The target is a NIPSNAP domain-containing protein, or possibly one domain of it, from the Nitrospinae/Tectomicrobia group. The binder is a nanobody.

Target sequence: MLYSLRTHHVAPGKMDDFHKLRREALPFFEKHGIRVVGYWKTEIGPSPCVVSLTAFQDWAHYEKAQGSLVADPEFKKLMGRFQGLSLRTETVILRPTDYSPLQ

Starting nanobody: QVQLQESGGGLVQPGGSLRLSCTASESNANILAMGWYRQISGKERELVARIILDNGRPDYSDSVKGRFTITRDNTKNTVYLQMNSLKRGDTAVYYCNALRVTLAIDEFIWGQGTQVTVSS

Computed backbone of the complex, before any changes:
């Protein structure tokens, strides 16, 4: 399994708008075969942030799913709306260790 | 908008070598990884090699391990694929690609492709 851990640094005063947009985006992830493991907001630590974890079978699945999602015209409309709500995003691509409960 | 520029393809005899290069147009792009895929005629595009730009860690398909080496420039904008001990089965269009971080979702971007032909 291949995982994408993304940290979204939300612009001051934009957290409610950011959450609304993320809810609108969720059906597109399912449509394009992207499994969402979770979304979290920072309780303690760098703030205001939202952290997401998505899962893929392998690099080939990651490539196809991301490609089909960004090519979806309806999702493209949502992509532009992240501008101004998020200051930056960081991504870490992960593989499970053999002792991870999530493989 | 990031664009990829590839070079270095051509015709070579079996056992020969070629070096491909790929340059990303932006120096401060959020590029996590760059790599090379190839499309053998009549087949789907397949991974050849990938390099993680943060730490330089390479990853290779089994079919090229030991023969191909992916490296990056000190500037992090250019990657190279050294292809040694080329076989007729390596004949393909080779595409550079990059994984870029965006605000919404990360995305792959692709070069135009360069032909590599291994023939006597």

The target's site combines strand residues, including Arg6, Thr89 and Thr91, with helices bearing Arg22, Trp59, Tyr62, Glu63, Phe75 and Phe82, and a loop from Gln83 to Ser86. Numbering is sequential along each chain, without an antibody scheme. All structures and binding outcomes here are computed, and none has experimental support. Each trial mutates the current lead, initially the starting nanobody.

Would L32Y, D59G, L99R and V101R hurt the binder's grip? Leu32 (CDR1) meets the target's Thr91 and Asp59 (CDR2) grazes its Trp59, while in CDR3 Leu99 meets its Trp59 and Tyr62, and Val101 its Thr89. Yes, predicted binding weakens sharply, with no reliable pose. Arginines may suit these small hydrophobic contacts poorly.

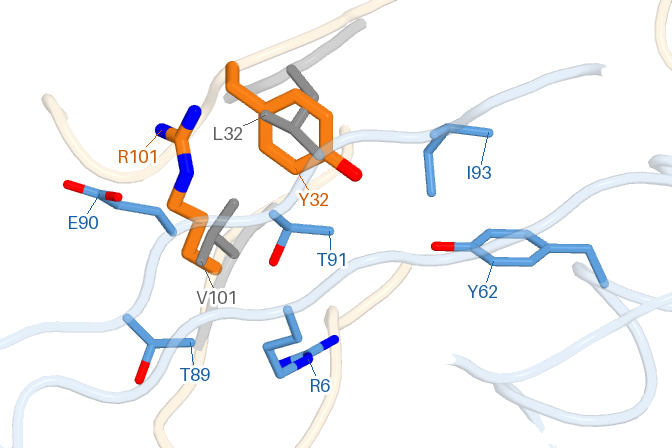
V101R and L32Y near the target's Thr89 and Thr91, with old side chains gray, new ones orange and target residues blue. Throughout, dashed lines are the polar contacts of just the one model drawn; only those that persist from model to model count as bonds in the text.

How would binding shift with L32F, V101A, D106E and F108W? In CDR3, Asp106 salt-bridges the target's Arg6 and hydrogen-bonds its Thr91, while Phe108 rests on its Trp59, Tyr62 and Glu63. It would likely weaken greatly. No dependable pose emerges, so contacts cannot identify the cause.

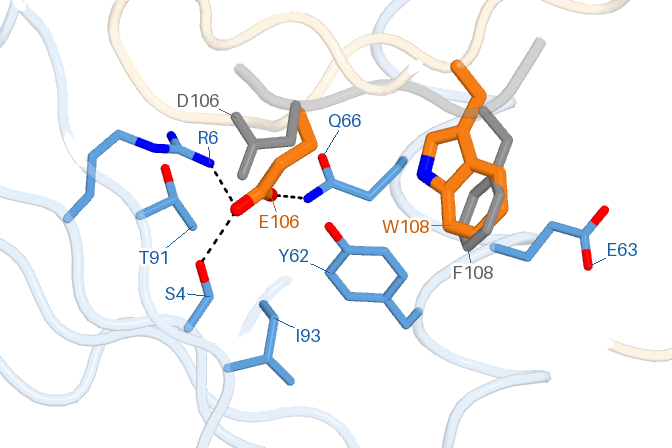
D106E and F108W with the target's Arg6, Tyr62 and Glu63.

What would you anticipate from A104G with D106E? Ala104, in CDR3, touches the target's Met79 and Phe82, and its backbone bonds to Arg6, Asp106's partner. A steep predicted decline, without a settled pose. Glycine may loosen the loop, and glutamate may overreach despite keeping the charge.

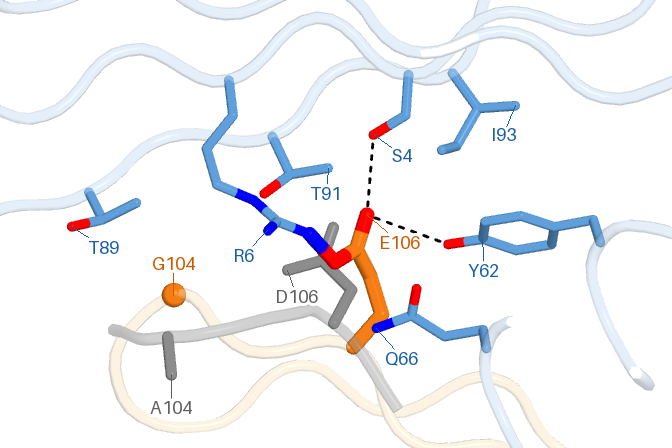
D106E and A104G with the target's Arg6 and Thr91.

Would L32Q, L99N, L103V and D106W hurt binding? Leu103, in CDR3, lies against the target's Phe82, Gln83, Ser86 and Arg88, its backbone bonded to Arg6. Yes, severely, and the model cannot place the binder. Losing both hydrophobic packing and the salt bridge is a plausible reason.

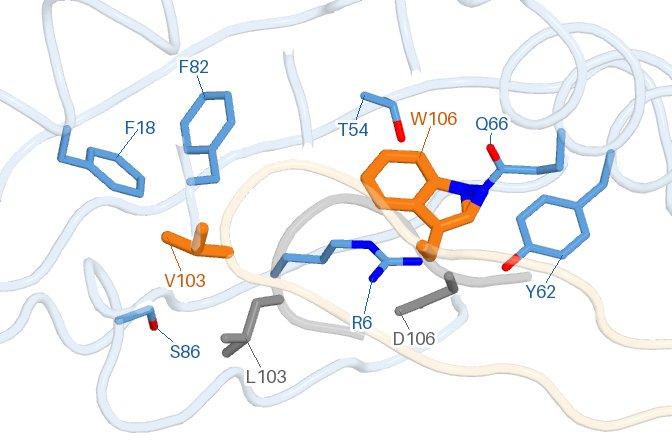
L103V and D106W with the target's Arg6 and Phe82.

How would binding respond to L32N, V101Y, L103E and D106Q, at positions touching the target's Thr91, Thr89, Phe82 and Arg6 respectively? It would likely fall steeply, with no trustworthy pose. Glutamine cannot form Asp106's salt bridge, though the other mutations may contribute.

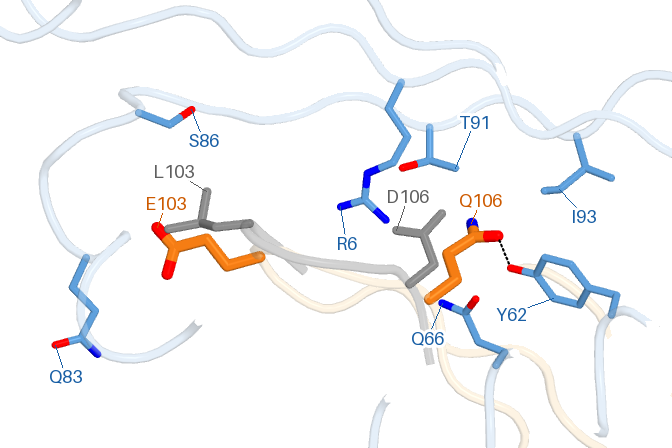
D106Q and L103E with the target's Arg6, Gln83 and Ser86.

What would you expect from L99Y and V101F, which put rings where Leu99 meets the target's Trp59 and Tyr62, and Val101 its Thr89? A predicted decline. Tyr99 adds a hydrogen bond to Tyr62 and Phe101 packs more widely, but the pose shifts and binder Thr102 and Leu103 lose their backbone bonds to Arg6. The bulk probably displaces the loop.

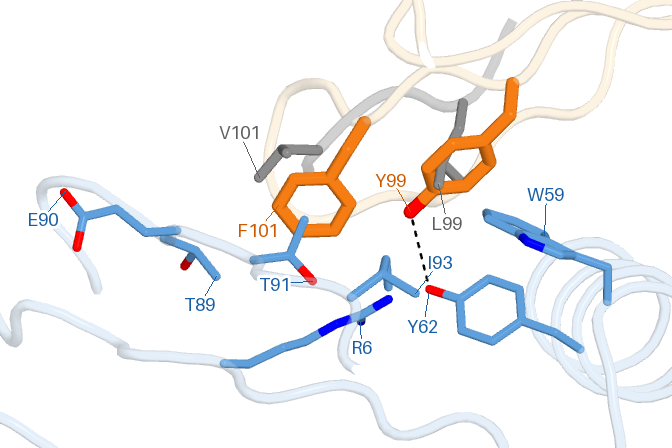
V101F and L99Y with the target's Trp59, Tyr62 and Thr89.

Would L99A and D106L weaken the grip, given Leu99's contact with the target's aromatic rings and Asp106's with its Arg6? Yes, predicted binding drops greatly and the pose is uncertain. Alanine probably leaves a gap, and leucine offers arginine no countercharge.

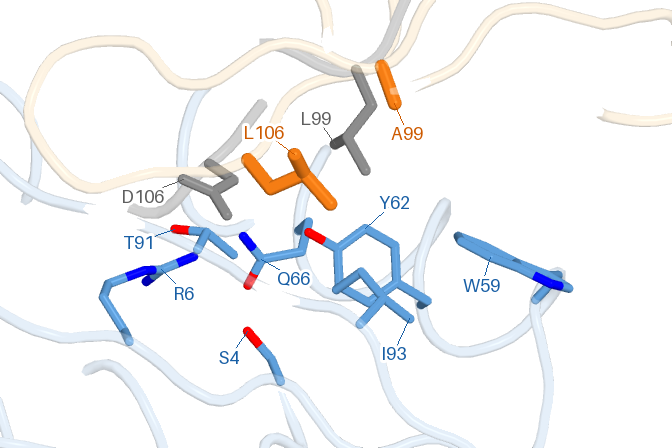
D106L and L99A with the target's Arg6, Trp59 and Tyr62.

How would binding shift with N97Y and T102L in CDR3? Asn97 has no steady contact, and Thr102 bonds to the target's Arg6 through its backbone. It would likely weaken greatly, with no reliable pose. The contacts do not explain this, though the loop's shape may depend on these side chains.

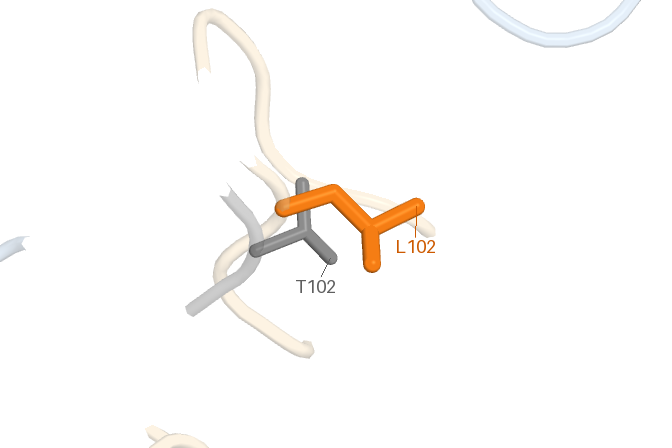
T102L, with no target residue close enough to draw.

What would you anticipate from D54S, V101P, L103P and A104P? Asp54 (CDR2) has no steady contact, while the others span the stretch meeting the target's Thr89 and Arg6. A large predicted decline, with no settled placement. Proline restricts the backbone and lacks an amide hydrogen, so this run of prolines probably distorts CDR3.

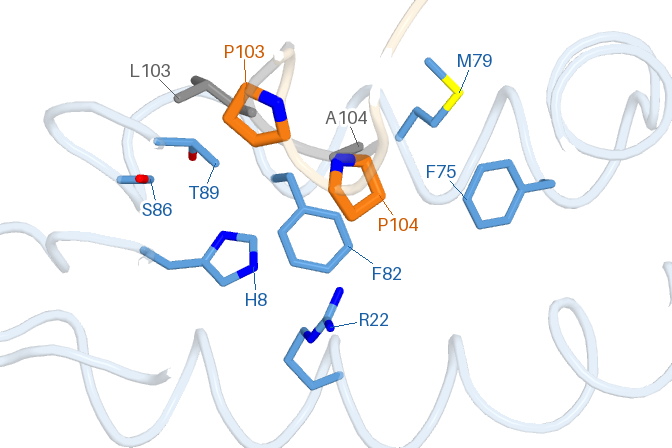
A104P and L103P with the target's Arg22, Met79 and Phe82.

Would D59S, L99W, V101Y and L103F hurt binding? The first two positions meet the target's Trp59, and the others its Thr89 and Phe82. Yes, predicted binding is much weaker, without a credible pose. The added rings may crowd the interface.

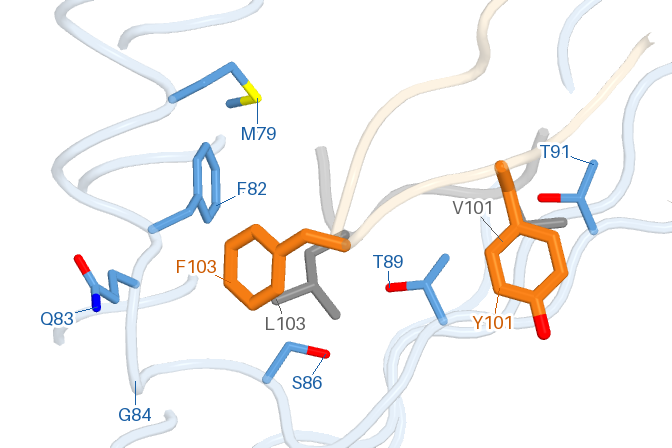
L103F and V101Y with the target's Phe82 and Thr89.

How would binding change with L103A and F108E, where Leu103 meets the target's Phe82 and Phe108 its Trp59, Tyr62 and Glu63? It would likely weaken. Ala103 only brushes its neighbours, Glu108 sits near the like-charged Glu63, and binder Leu99 loses Trp59. Thinner packing and repulsion probably both matter.

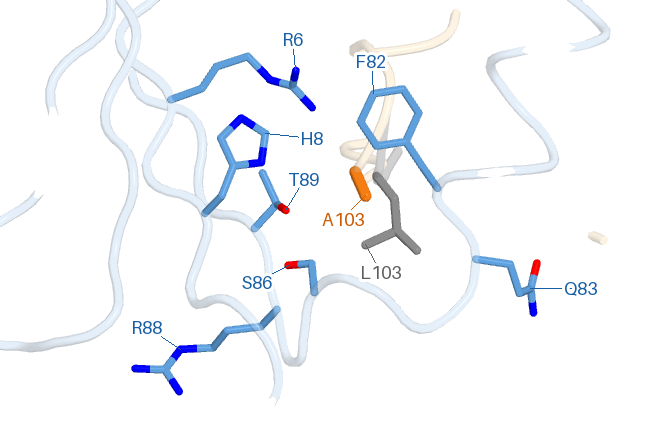
L103A with the target's Arg6, Phe82 and Ser86.

What would you expect from L99I and A104G, at the contacts with the target's Trp59 and Tyr62, and its Met79 and Phe82? A large predicted decline, with the pose unresolved. Isoleucine's earlier branching or the loss of alanine's methyl could spoil a close fit.

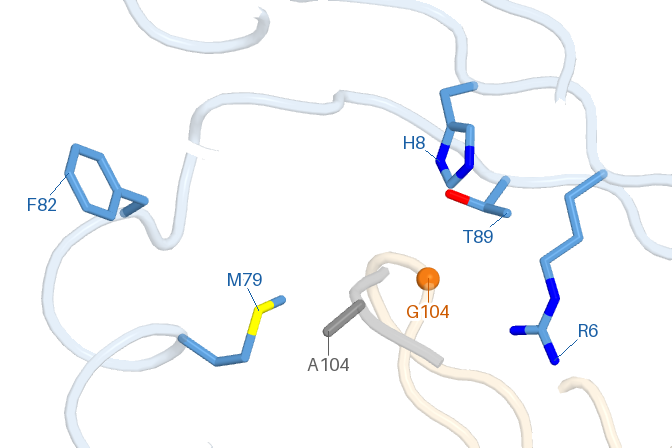
A104G with the target's Met79 and Phe82.

Would L103E and I105V hurt the grip? Leu103 lies beside the target's Phe82 and adjoining loop, and Ile105, in CDR3, meets its Gln66, Leu69 and Phe75. No, predicted binding improves, and this becomes the current lead. Glu103 keeps Phe82, Gln83 and the Arg6 backbone bond while hydrogen-bonding the backbone of Gly84. Val105 packs on the target's Phe29, Leu69 and Phe75, and binder Ala104 gains a backbone bond to Arg22. Glutamate seems suited to this polar rim, and valine may let the loop settle, though neither is isolated. L103E's earlier setback may have come from its companions.

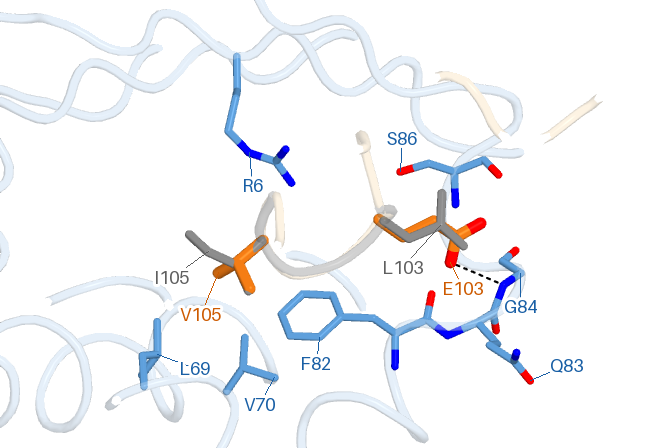
L103E and I105V with the target's Leu69, Phe82 and Gly84.

How would binding shift with A29I and E107Q? Ala29 (CDR1) has no steady contact, and Glu107 (CDR3) skims the target's Val70 and Met79. It would likely weaken. Neither new residue holds a contact, and binder Ala104 loses its backbone bonds to Arg6 and Arg22, suggesting an indirect effect on the loop.

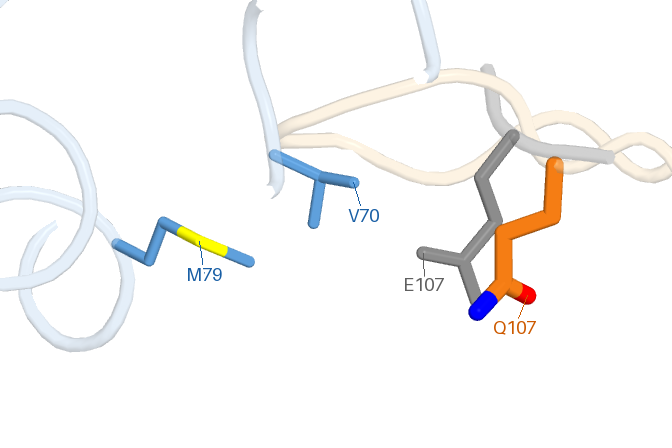
E107Q with the target's Val70 and Met79.

What would you anticipate from L99V and F108Y, both at positions touching the target's Trp59 and Tyr62? A steep predicted decline. Val99 hardly reaches Tyr62, neither new residue packs on Trp59, and binder Val105 loses Phe29 and Phe75. Poorer support here may unseat the loop further along.

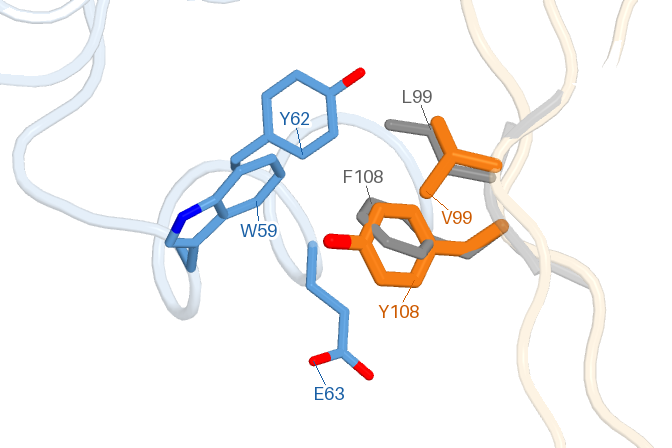
F108Y and L99V with the target's Trp59, Tyr62 and Glu63.

Would N30L, L99V, E103D and D106P weaken binding? Asn30 (CDR1) brushes the target's Thr89, Leu99 meets its Trp59, Glu103 bonds to its Gly84, and Asp106 to its Arg6, Gln66 and Thr91. Yes, greatly, and the model finds no dependable pose. Proline removes the salt bridge, and aspartate may fall short of Gly84.

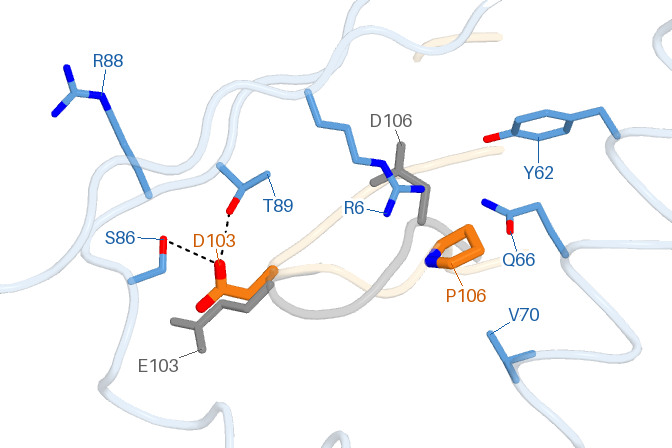
E103D and D106P with the target's Arg6, Gln66 and Ser86.

How would binding respond to L99M and A104M? Leu99 rests on the target's Trp59 and Tyr62, while Ala104's backbone bonds to its Arg6 and Arg22. It would likely weaken greatly. Met99 keeps the same partners, and Met104 adds packing on Ala25 and Phe75 but loses both backbone bonds. Its length probably pushes the backbone away.

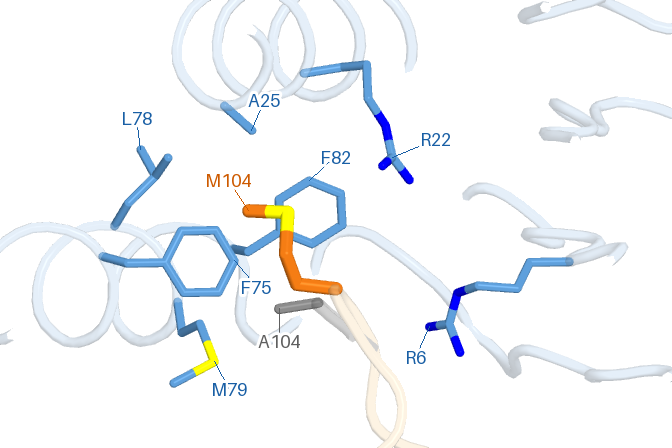
A104M with the target's Arg6, Arg22 and Phe75.

What would you expect from N30R and A33V in CDR1 with R100I and E107Q in CDR3? Asn30 grazes the target's Thr89 and Glu107 its Val70 and Met79, while the others have no steady contact. A predicted improvement, making this the current lead. Gln107 packs on Val70, Arg30 brushes Thr91, Val33 brushes Trp59, and Ile100 stays clear. The target's Glu63 gains a hydrogen bond from binder Tyr37 (framework) and a salt bridge from Arg50 (CDR2), though it loses binder Trp110; Val105 and Phe108 also shed some packing. A slight reseating may explain the gain, but E107Q appeared in a weaker variant too and cannot take sole credit.

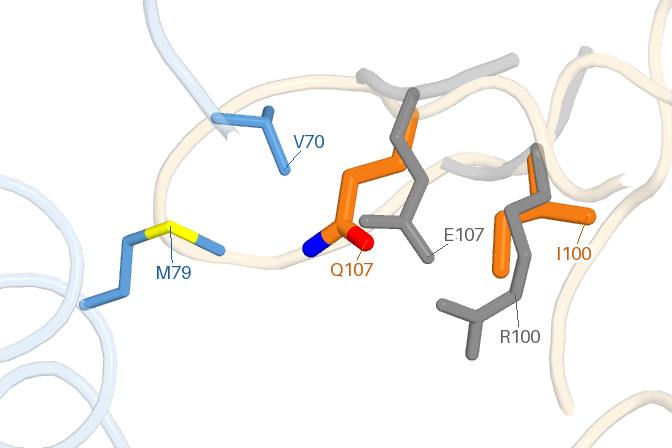
E107Q and R100I with the target's Val70 and Met79.

Would L99I, A104Q, V105I and F108Y hurt the grip? Leu99 and Phe108 flank the target's Tyr62, Ala104 meets its arginines and Phe82, and Val105 its Leu69 and Phe75. Yes, predicted binding falls sharply, with no reliable pose. Glutamine may be too large for Ala104's place, though the cause is not isolated.

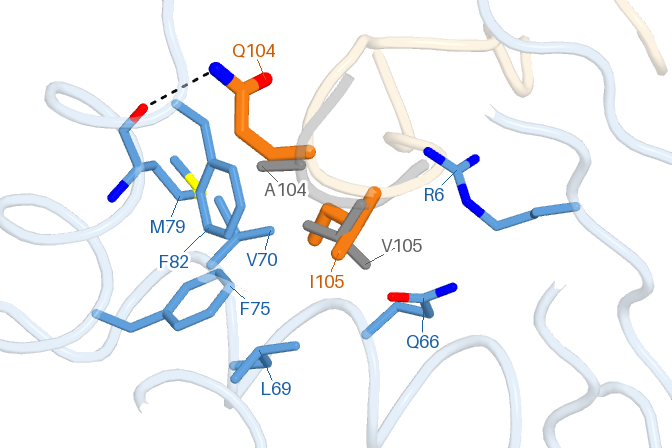
V105I and A104Q with the target's Leu69, Phe75 and Phe82.

The best design carries N30R, A33V, R100I, L103E, I105V and E107Q. Its predicted binding is far better than the start's, with moderate confidence in the interface.

Final nanobody: QVQLQESGGGLVQPGGSLRLSCTASESNARILVMGWYRQISGKERELVARIILDNGRPDYSDSVKGRFTITRDNTKNTVYLQMNSLKRGDTAVYYCNALIVTEAVDQFIWGQGTQVTVSS

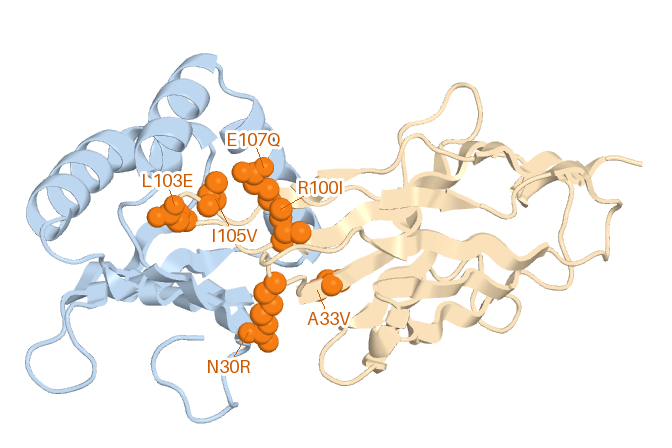
The final complex, with the target pale blue, the binder pale orange and changed side chains as orange spheres.

The predictions favor a CDR3 whose backbone at 102 to 104 bonds to the target's Arg6, and at 103 and 104 to its Arg22. They favor a small Ala104, aspartate at 106 for the target's Arg6 and Thr91, and glutamate at 103 for the backbone of its Gly84 to Ser86. Modest hydrophobic side chains suit the other contacts: binder Leu99 on Trp59 and Tyr62, Val101 on Thr89, Val105 on Leu69 and Phe75, and Leu32 on Thr91. Binder Phe108 covers the target's Tyr62 and Glu63, with Tyr37 and Arg50 supplying polar partners for Glu63.

Because mutations always came in groups, preferences at single positions remain inferences. The predictions argue against replacing Leu99, Ala104 or Asp106, against bulk at 101, prolines in the contacting loop or negative charge at 108, and against extra packing gained at the cost of backbone bonds to the target's arginines.